# Mutating a minibinder against a YCII-related domain-containing protein

The target is a YCII-related domain-containing protein.

Target sequence: MRVMVMVKATPSSEAGAMPDGQLLADMGRYNEELVKAGVMLAGEGLHPSSRGVRVRFSGSTRTVTDGPFTETHELVAGFWLWQVRSMEEAIEWVRRCPNPMPEDSEIEIRPVFEAEDFGPEFTPELREQEERLRQTLASRG

Starting binder: SFNIFYAFKLFNKMVRAGARGDEEAFQLYKRIMKKDYPGLSEEQVEDIERRAREIAEEFKEYYQ

Folding the sequences together gives this model.
């Protein structure tokens, strides 16, 4: 199963704080363990929400709002996409994660939809088409 | 402004370059980190480099 693993923003990540050498090393070793285990499919950091934009959909209206946004613990500072066997495996990997922030922080784990999660309208033909598209997108990098 | 996870990503690129023995890439990522984090002292850069090489040695066999 695939999971999206979201590191929630903190005041430090919103302010663009530089991590110290120990935090870099602890997180660096952890990320290499994820790669070695075949768990990491992707991992990215995001700019602070001051660089972000929201587009609100309301009927036919589209309202653009520039950051920063005020609910810091609901913002995402970084994320991974993991290939794991279960949610329990994902939780164990997160339990072993060094705190990625110089302050109290939170990581949210959310399962990604897989072909088996779709109803009977998702025919074998559509499942095969989705798998070929996914392979094509992965090969393009 | 820079992001903490951008620093993590650069650091892991340094580690992987070191583990592969790609000194040119290692020095490139070090230069990028210095450019994007101009508040780093030379002592901080040396500490970061030392730590990256230590981890690169730990994972060397995976990348060779």
């Amino acid at each position: 199963m695939r999971v999206m693993v979201m590191v929630k923003a903190t005041p430090s990540s919103e302010a663009g704080a530089m991590p110290d050498g120990q935090l870099l090393a602890d997180m660096g070793r952890y990320n290499e363990e994820l790669v070695k285990a075949g768990v990491m499919l992707a991992g990215e950091g995001l700019h602070p929400s001051s660089r972000g934009v929201r587009v609100r959909f309301s009927g036919s209206t589209r309202t653009v709002t520039d950051g920063p946004f005020t609910e810091t613990h609901e913002l995402v500072a970084g994320f991974w996409l993991w290939q794991v066997r279960s949610m329990e495996e994902a939780i164990e990997w997160v339990r072993r994660c060094p705190n990625p922030m110089p302050e109290d922080s939170e990581i949210e784990i959310r399962p990604v939809f897989e072909a088996e999660d779709f109803g009977p309208e998702f025919t074998p033909e559509l499942r095969e088409q989705e798998e070929r598209l996914r392979q094509t997108l992965a090969s393009r990098g | 402004s820079f992001n903490i996870f951008y620093a993590f990503k650069l650091f892991n690129k340094m580690v992987r370059a070191g583990a592969r023995g790609d000194e040119e890439a290692f020095q490139l990522y070090k230069r990028i980190m210095k450019k994007d984090y101009p508040g780093l002292s030379e002592e901080q850069v040396e500490d970061i480099e030392r730590r990256a090489r230590e981890i690169a040695e730990e994972f060397k066999e995976y990348y060779q």

Nothing here is measured in the laboratory: all structures and binding effects are computational predictions.

## 1. R51K

R51, in the binder's third helix, lies against target G21, Q22 and A25 and hydrogen-bonds to Q22. Could R51K cost the binder some of its grip?

Prediction: No, the grip stays about the same. Lysine reaches the same residues without the hydrogen bond, suggesting that this bond is dispensable. Binder I4 also gains a backbone hydrogen bond with target A17. The starting design remains the current lead.

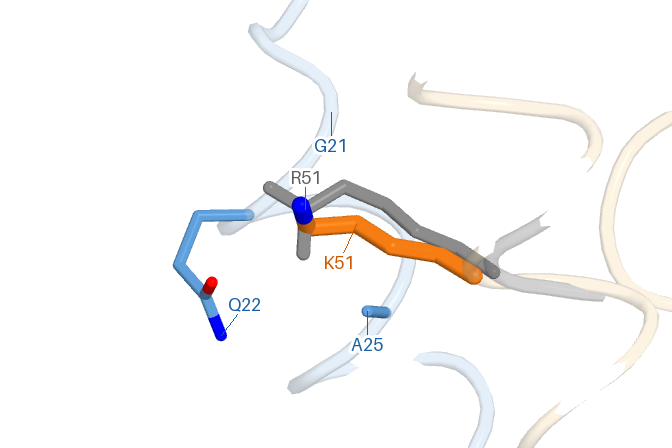
R51K beside target G21, Q22 and A25, with the old side chain in gray, the new one in orange and target residues in blue. Dashes in these pictures mark polar contacts in a single prediction; only those that persist from model to model count as bonds in the text.

## 2. F8M

F8, in the binder's first helix, nestles among target P19, L23, L24, M27 and P100. Evaluate the effect of F8M on affinity.

Prediction: Affinity decreases, and F8 stays. Methionine loses touch with P19 and L24, and binder K9 loses its hydrogen bond to the target's G43 backbone. A flexible chain probably covers this hydrophobic patch less well than a broad ring.

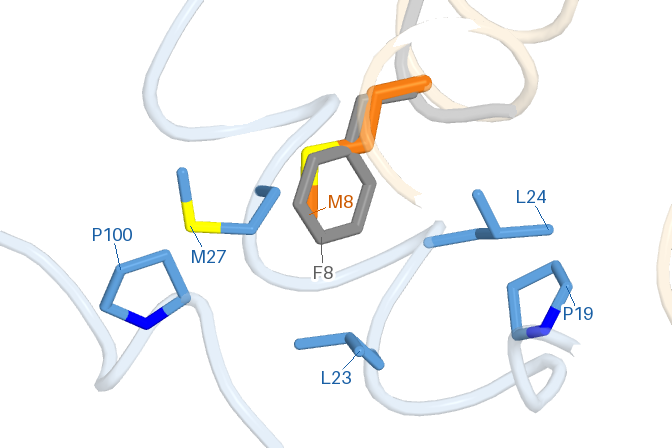
F8M with target P19, L23, L24, M27 and P100.

## 3. A56G

A56, in the binder's third helix, makes no consistent contact with the target. True or false: the A56G variant binds less tightly than the current lead.

Prediction: False; binding is roughly equal. Glycine makes no consistent contact either, and its tendency to destabilize helices has no evident cost here. The mutation is not kept.

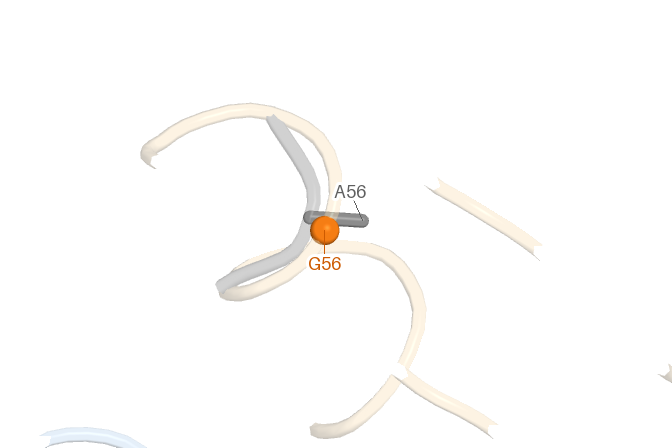
A56G, with no target residue near enough to be drawn.

## 4. Y63N

Y63, near the end of the binder's third helix, rests on target E32 and hydrogen-bonds to it. Does binding survive Y63N intact?

Prediction: No, it weakens greatly, and Y63 stays. The variant cannot be placed reliably on the target, so its contacts are unknown. Asparagine can form hydrogen bonds, but it probably lacks the reach and surface to replace tyrosine.

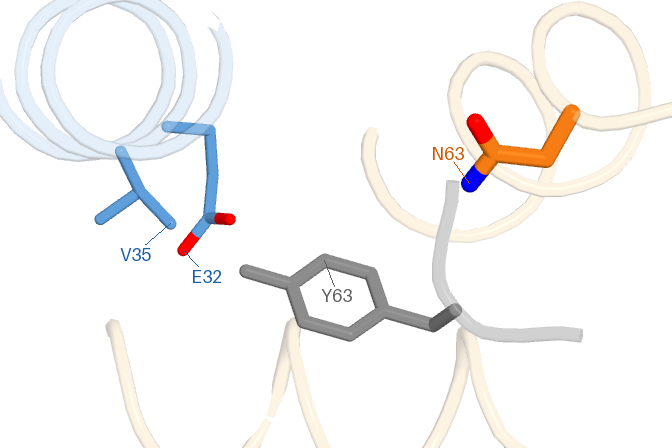
Y63N laid onto the earlier design's pose, with target E32 and V35.

## 5. F11W

F11, in the binder's first helix, sits against target L24, A25 and G28. Would F11W hurt how the binder sticks?

Prediction: Yes, it is expected to hurt badly, and F11 stays. No trustworthy bound arrangement emerges. The small A25 and G28 let a ring approach the target helix closely, and tryptophan may be too bulky for that fit.

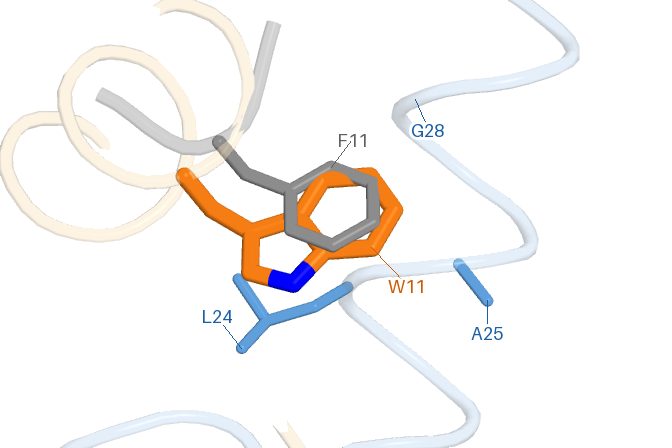
F11W with target L24, A25 and G28.

## 6. A7Q

A7, in the binder's first helix, touches target loop residues M18 and P19. Could A7Q loosen the binder's grip?

Prediction: Yes, the grip loosens sharply, and A7 stays. Glutamine still meets M18 and P19, but binder F5 leaves target P100 and picks up E44 and W80, while binder N3 gains target G45. The longer, polar side chain may nudge this end of the helix out of position.

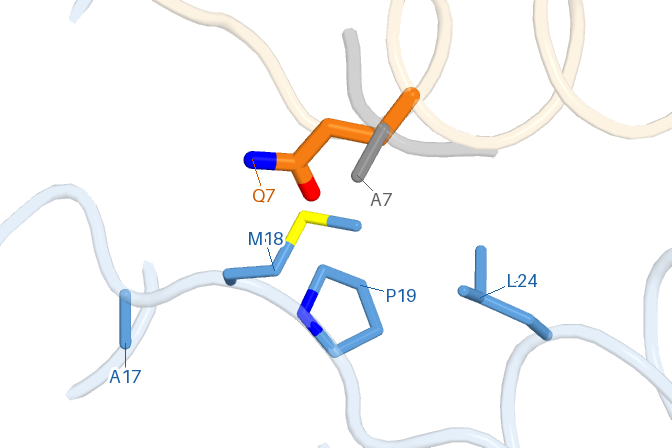
A7Q with target A17, M18, P19 and L24.

## 7. R51N

Binder R51 spans target G21, Q22 and A25, with a hydrogen bond to Q22. Evaluate the effect of R51N on affinity.

Prediction: Affinity decreases, so the mutation is dropped. Asparagine touches only A25. Since lysine also gives up the hydrogen bond yet is tolerated, the likelier cause is lost length, perhaps along with lost positive charge.

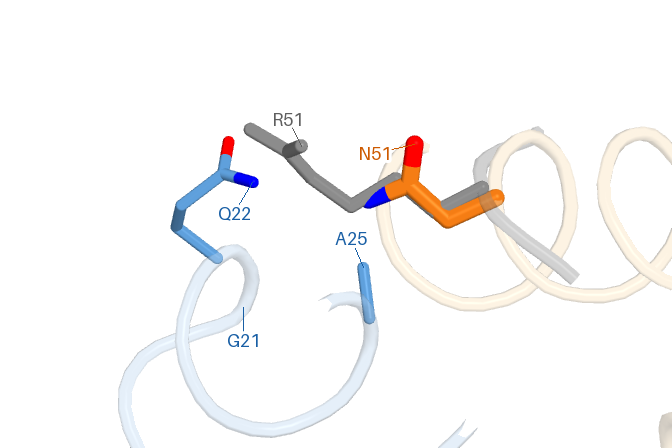
R51N with target G21, Q22 and A25.

## 8. M33Y

M33, in the binder's second helix, only grazes target M18. True or false: the M33Y variant binds less tightly than the current lead.

Prediction: False; the two bind about equally. Tyrosine makes fuller contact with M18, and binder R51 gains a hydrogen bond to the target's G21 backbone. These additions bring no clear benefit, and M33 stays.

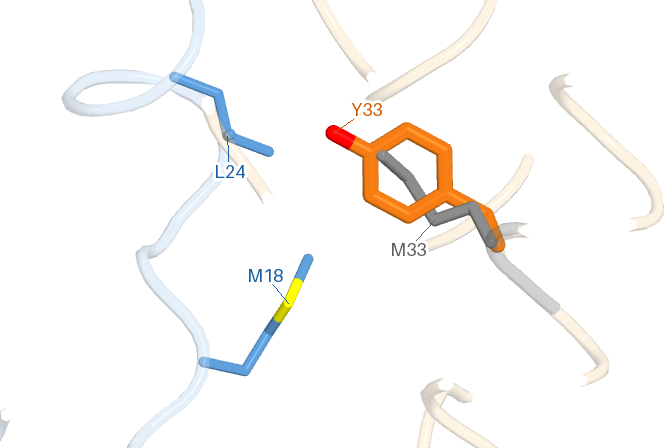
M33Y with target M18 and L24.

## 9. F5M

F5, in the binder's first helix, contacts target strand residues V7, G45, A77 and G78, along with loop residues P100 and M101. Does binding survive F5M intact?

Prediction: Yes, and it improves, making this variant the current lead. Methionine keeps V7, G45 and A77 but gives up the rest, while binder I4 gains a backbone hydrogen bond with target A17. A flexible chain may settle against the strands more easily than a rigid ring. The new bond alone is an unlikely explanation, since it also appears with R51K in variant 1.

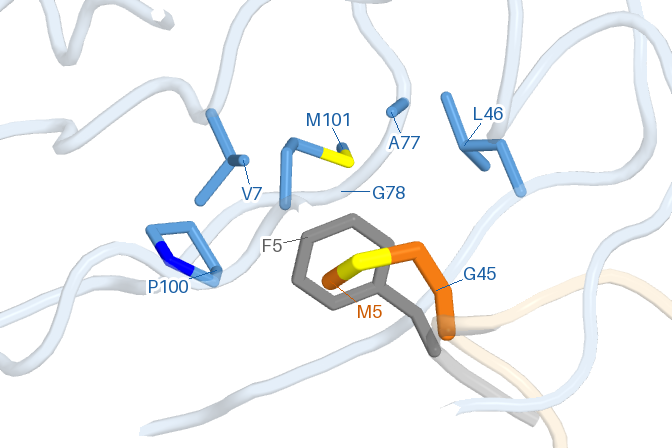
F5M with target V7, G45, L46, A77, G78, P100 and M101.

## 10. Y63F

Binder Y63 leans on target E32 and hydrogen-bonds to it. Would Y63F hurt how the binder sticks?

Prediction: Yes, it is expected to hurt, and Y63 stays. Phenylalanine still rests on E32 but has no hydroxyl to bond with it. Together with the larger loss for Y63N, this suggests that both the ring and the hydroxyl contribute.

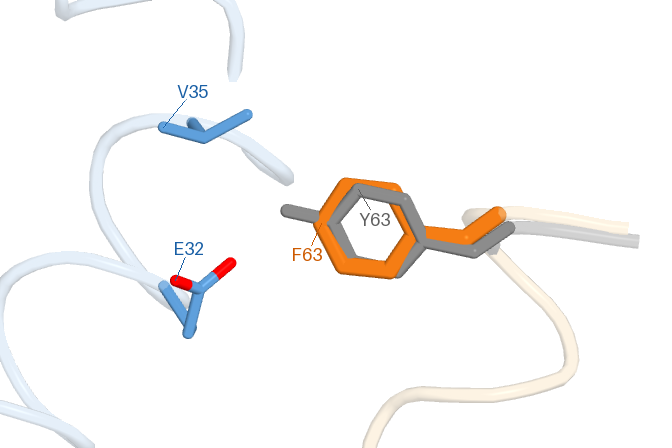
Y63F with target E32 and V35.

## 11. N12Q

In the current lead, N12 of the binder's first helix touches target N31, without the hydrogen bonds it makes in the starting design. Could N12Q cost the binder some grip?

Prediction: No, the grip is much as before. The longer glutamine merely brushes N31 and E32, which suggests that the lead depends little on a close fit here. N12 stays.

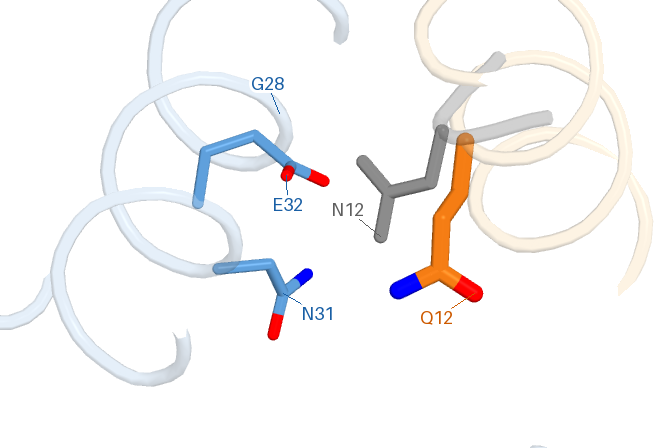
N12Q with target G28, N31 and E32.

## 12. E58R

E58, in the binder's third helix, forms a salt bridge with target R29. Evaluate the effect of E58R on affinity.

Prediction: Affinity falls steeply, and E58 stays. Arginine finds a salt bridge with target E33 but puts positive charge beside R29, and that repulsion probably outweighs the gain. Binder F59 also loses contact with R29, and binder K9 loses its hydrogen bond to target G43, although binder I55 gains target G28.

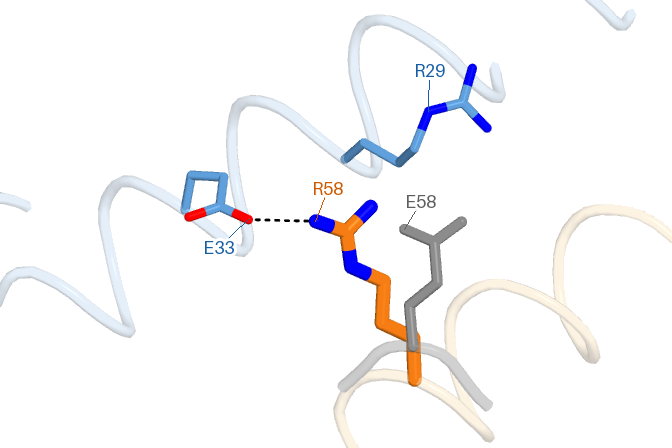
E58R with target R29 and E33.

## 13. Y62W

Y62, near the end of the binder's third helix, lies against target V35 and K36. True or false: the Y62W variant binds less tightly than the current lead.

Prediction: False; binding is about the same. Tryptophan keeps K36 but loses V35. The position seems to tolerate a larger ring without profiting from it, and the mutation is not kept.

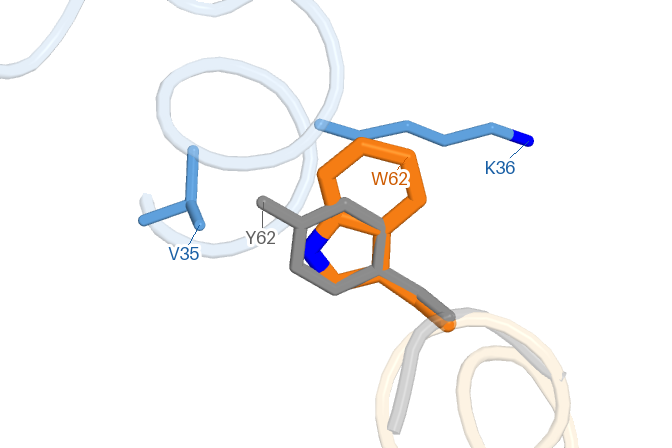
Y62W with target V35 and K36.

## 14. S1A

S1, at the start of the binder's opening loop, makes only glancing contact with target P48. Does binding survive S1A intact?

Prediction: Yes, essentially unchanged. Alanine touches P48 just as lightly, so the serine hydroxyl seems to add little. The current lead stands.

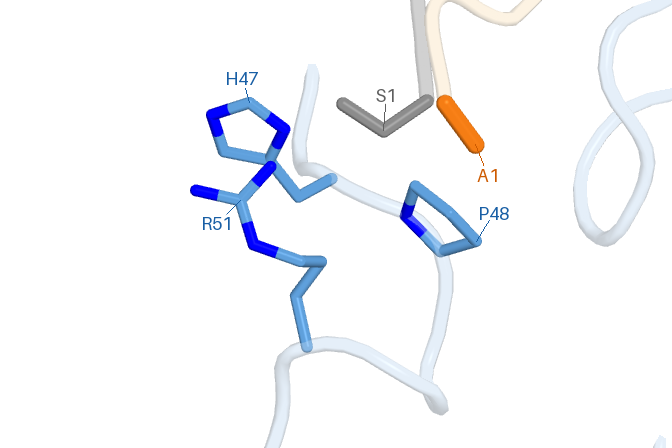
S1A with target H47, P48 and R51.

## 15. F8M

In the current lead, which carries M5, binder F8 contacts target P19, L23, L24, M27 and P100. Would F8M hurt binding in this setting?

Prediction: Yes, it is expected to hurt greatly, and F8 stays. Methionine retains only M27 and shifts toward target N31 and W80. Binder I4 trades target S13, M101 and its backbone bond with A17 for L23, while binder M5 gains target E44 and G78. The F8 ring apparently helps seat the whole start of the helix.

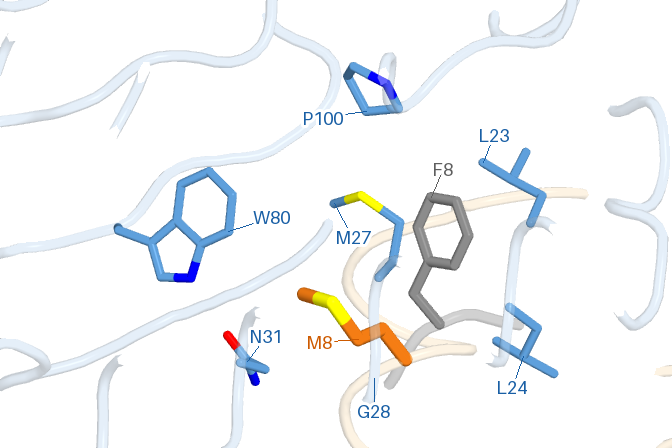
F8M with target L23, L24, M27, G28, N31, W80 and P100.

## 16. R51K

In the current lead, binder R51 rests on target G21 and A25 and hydrogen-bonds to Q22. Could R51K cost this design some of its grip?

Prediction: No, the grip tightens, and the variant becomes the current lead, carrying F5M+R51K. Lysine preserves reach and charge, lying along G21, Q22 and A25 without the hydrogen bond. The contacts do not explain why a mutation that is neutral in the starting design helps alongside M5.

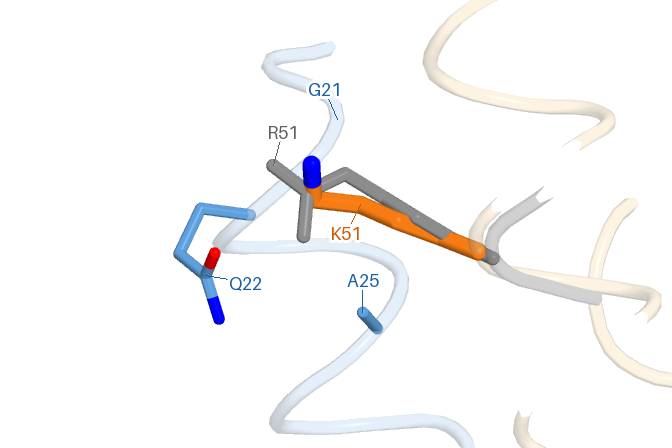
R51K with target G21, Q22 and A25.

## 17. Y62L

Binder Y62 sits against target V35 and K36. Evaluate the effect of Y62L on affinity.

Prediction: Affinity increases, and the current lead now carries F5M+R51K+Y62L. Leucine keeps both contacts, whereas tryptophan loses V35. A compact nonpolar side chain may fit better against the valine and the hydrocarbon stretch of the lysine than either ring does.

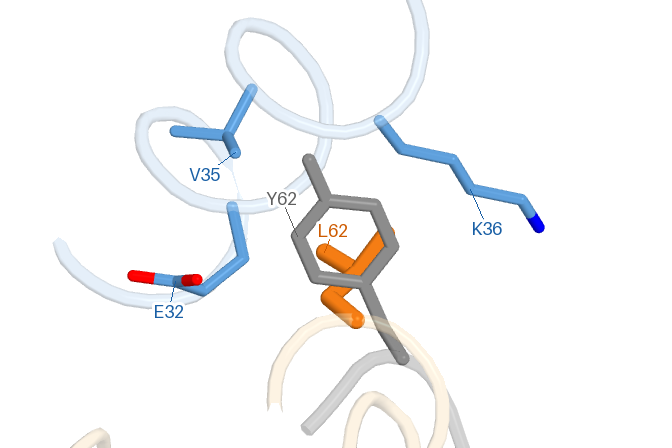
Y62L with target E32, V35 and K36.

## 18. Y37M

Y37, in the loop after the binder's second helix, touches target P19 in the current lead. True or false: the Y37M variant binds less tightly than this lead.

Prediction: True, it binds less tightly, and Y37 stays. Methionine reaches both M18 and P19, and binder S1, F2 and N3 gain contact with target R51, M18 and L46, respectively. However, binder N3 loses its contact and hydrogen bond with target S13, and binder M5 leaves target G45. That rearrangement may cost more than it adds.

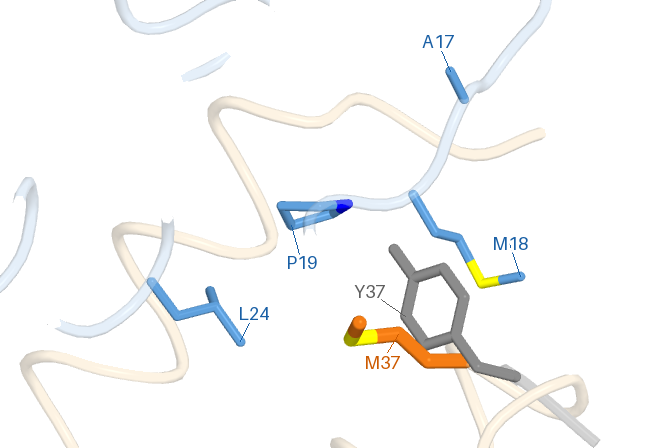
Y37M with target A17, M18, P19 and L24.

## The final design

The best design overall is F5M+R51K+Y62L, which is predicted to bind far better than the starting design and has a confidently modelled interface.

Final binder: SFNIMYAFKLFNKMVRAGARGDEEAFQLYKRIMKKDYPGLSEEQVEDIERKAREIAEEFKELYQ

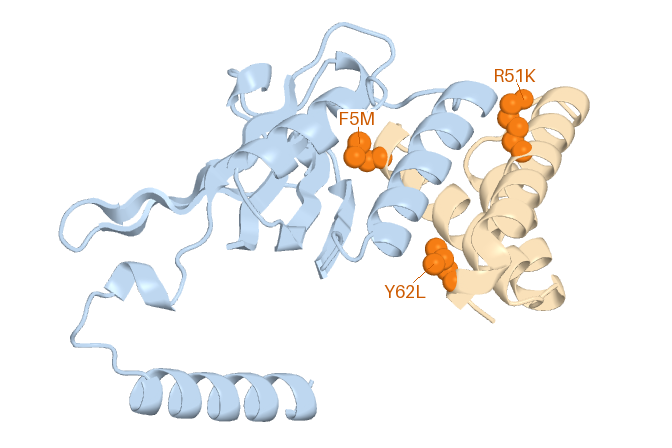
The whole final complex, with the target in pale blue, the binder in pale orange and the side chains that differ from the start as orange spheres.

## What this target wants from a binder

In the binder's first helix, the predictions favor nonpolar side chains of the right shape: flexible M5 against target G45 and A77, small A7 beside P19, F8 among L23, L24, M27 and P100, and F11 against L24, A25 and G28. In the loop after the second helix, they prefer tyrosine to methionine at position 37.

In the third helix, they favor a long, positive side chain at 51, with lysine the best tried, and acidic E58 opposite target R29. Compact L62 suits target V35 and K36, while Y63 offers both a ring and a hydroxyl to target E32. The modelled interface also includes salt bridges from binder K9 and R16 to target E44 and E32, and binder F59 against target R29, E32, E33 and K36, though no variant tests these positions.

The predictions argue against glutamine at binder position 7, methionine at 8, tryptophan at 11, asparagine at 51, positive charge at 58 and loss of tyrosine at 63. The mutations tried at 1, 12, 33 and 56 make little computed difference. Throughout, fit and charge matching appear to matter more than simply adding contacts.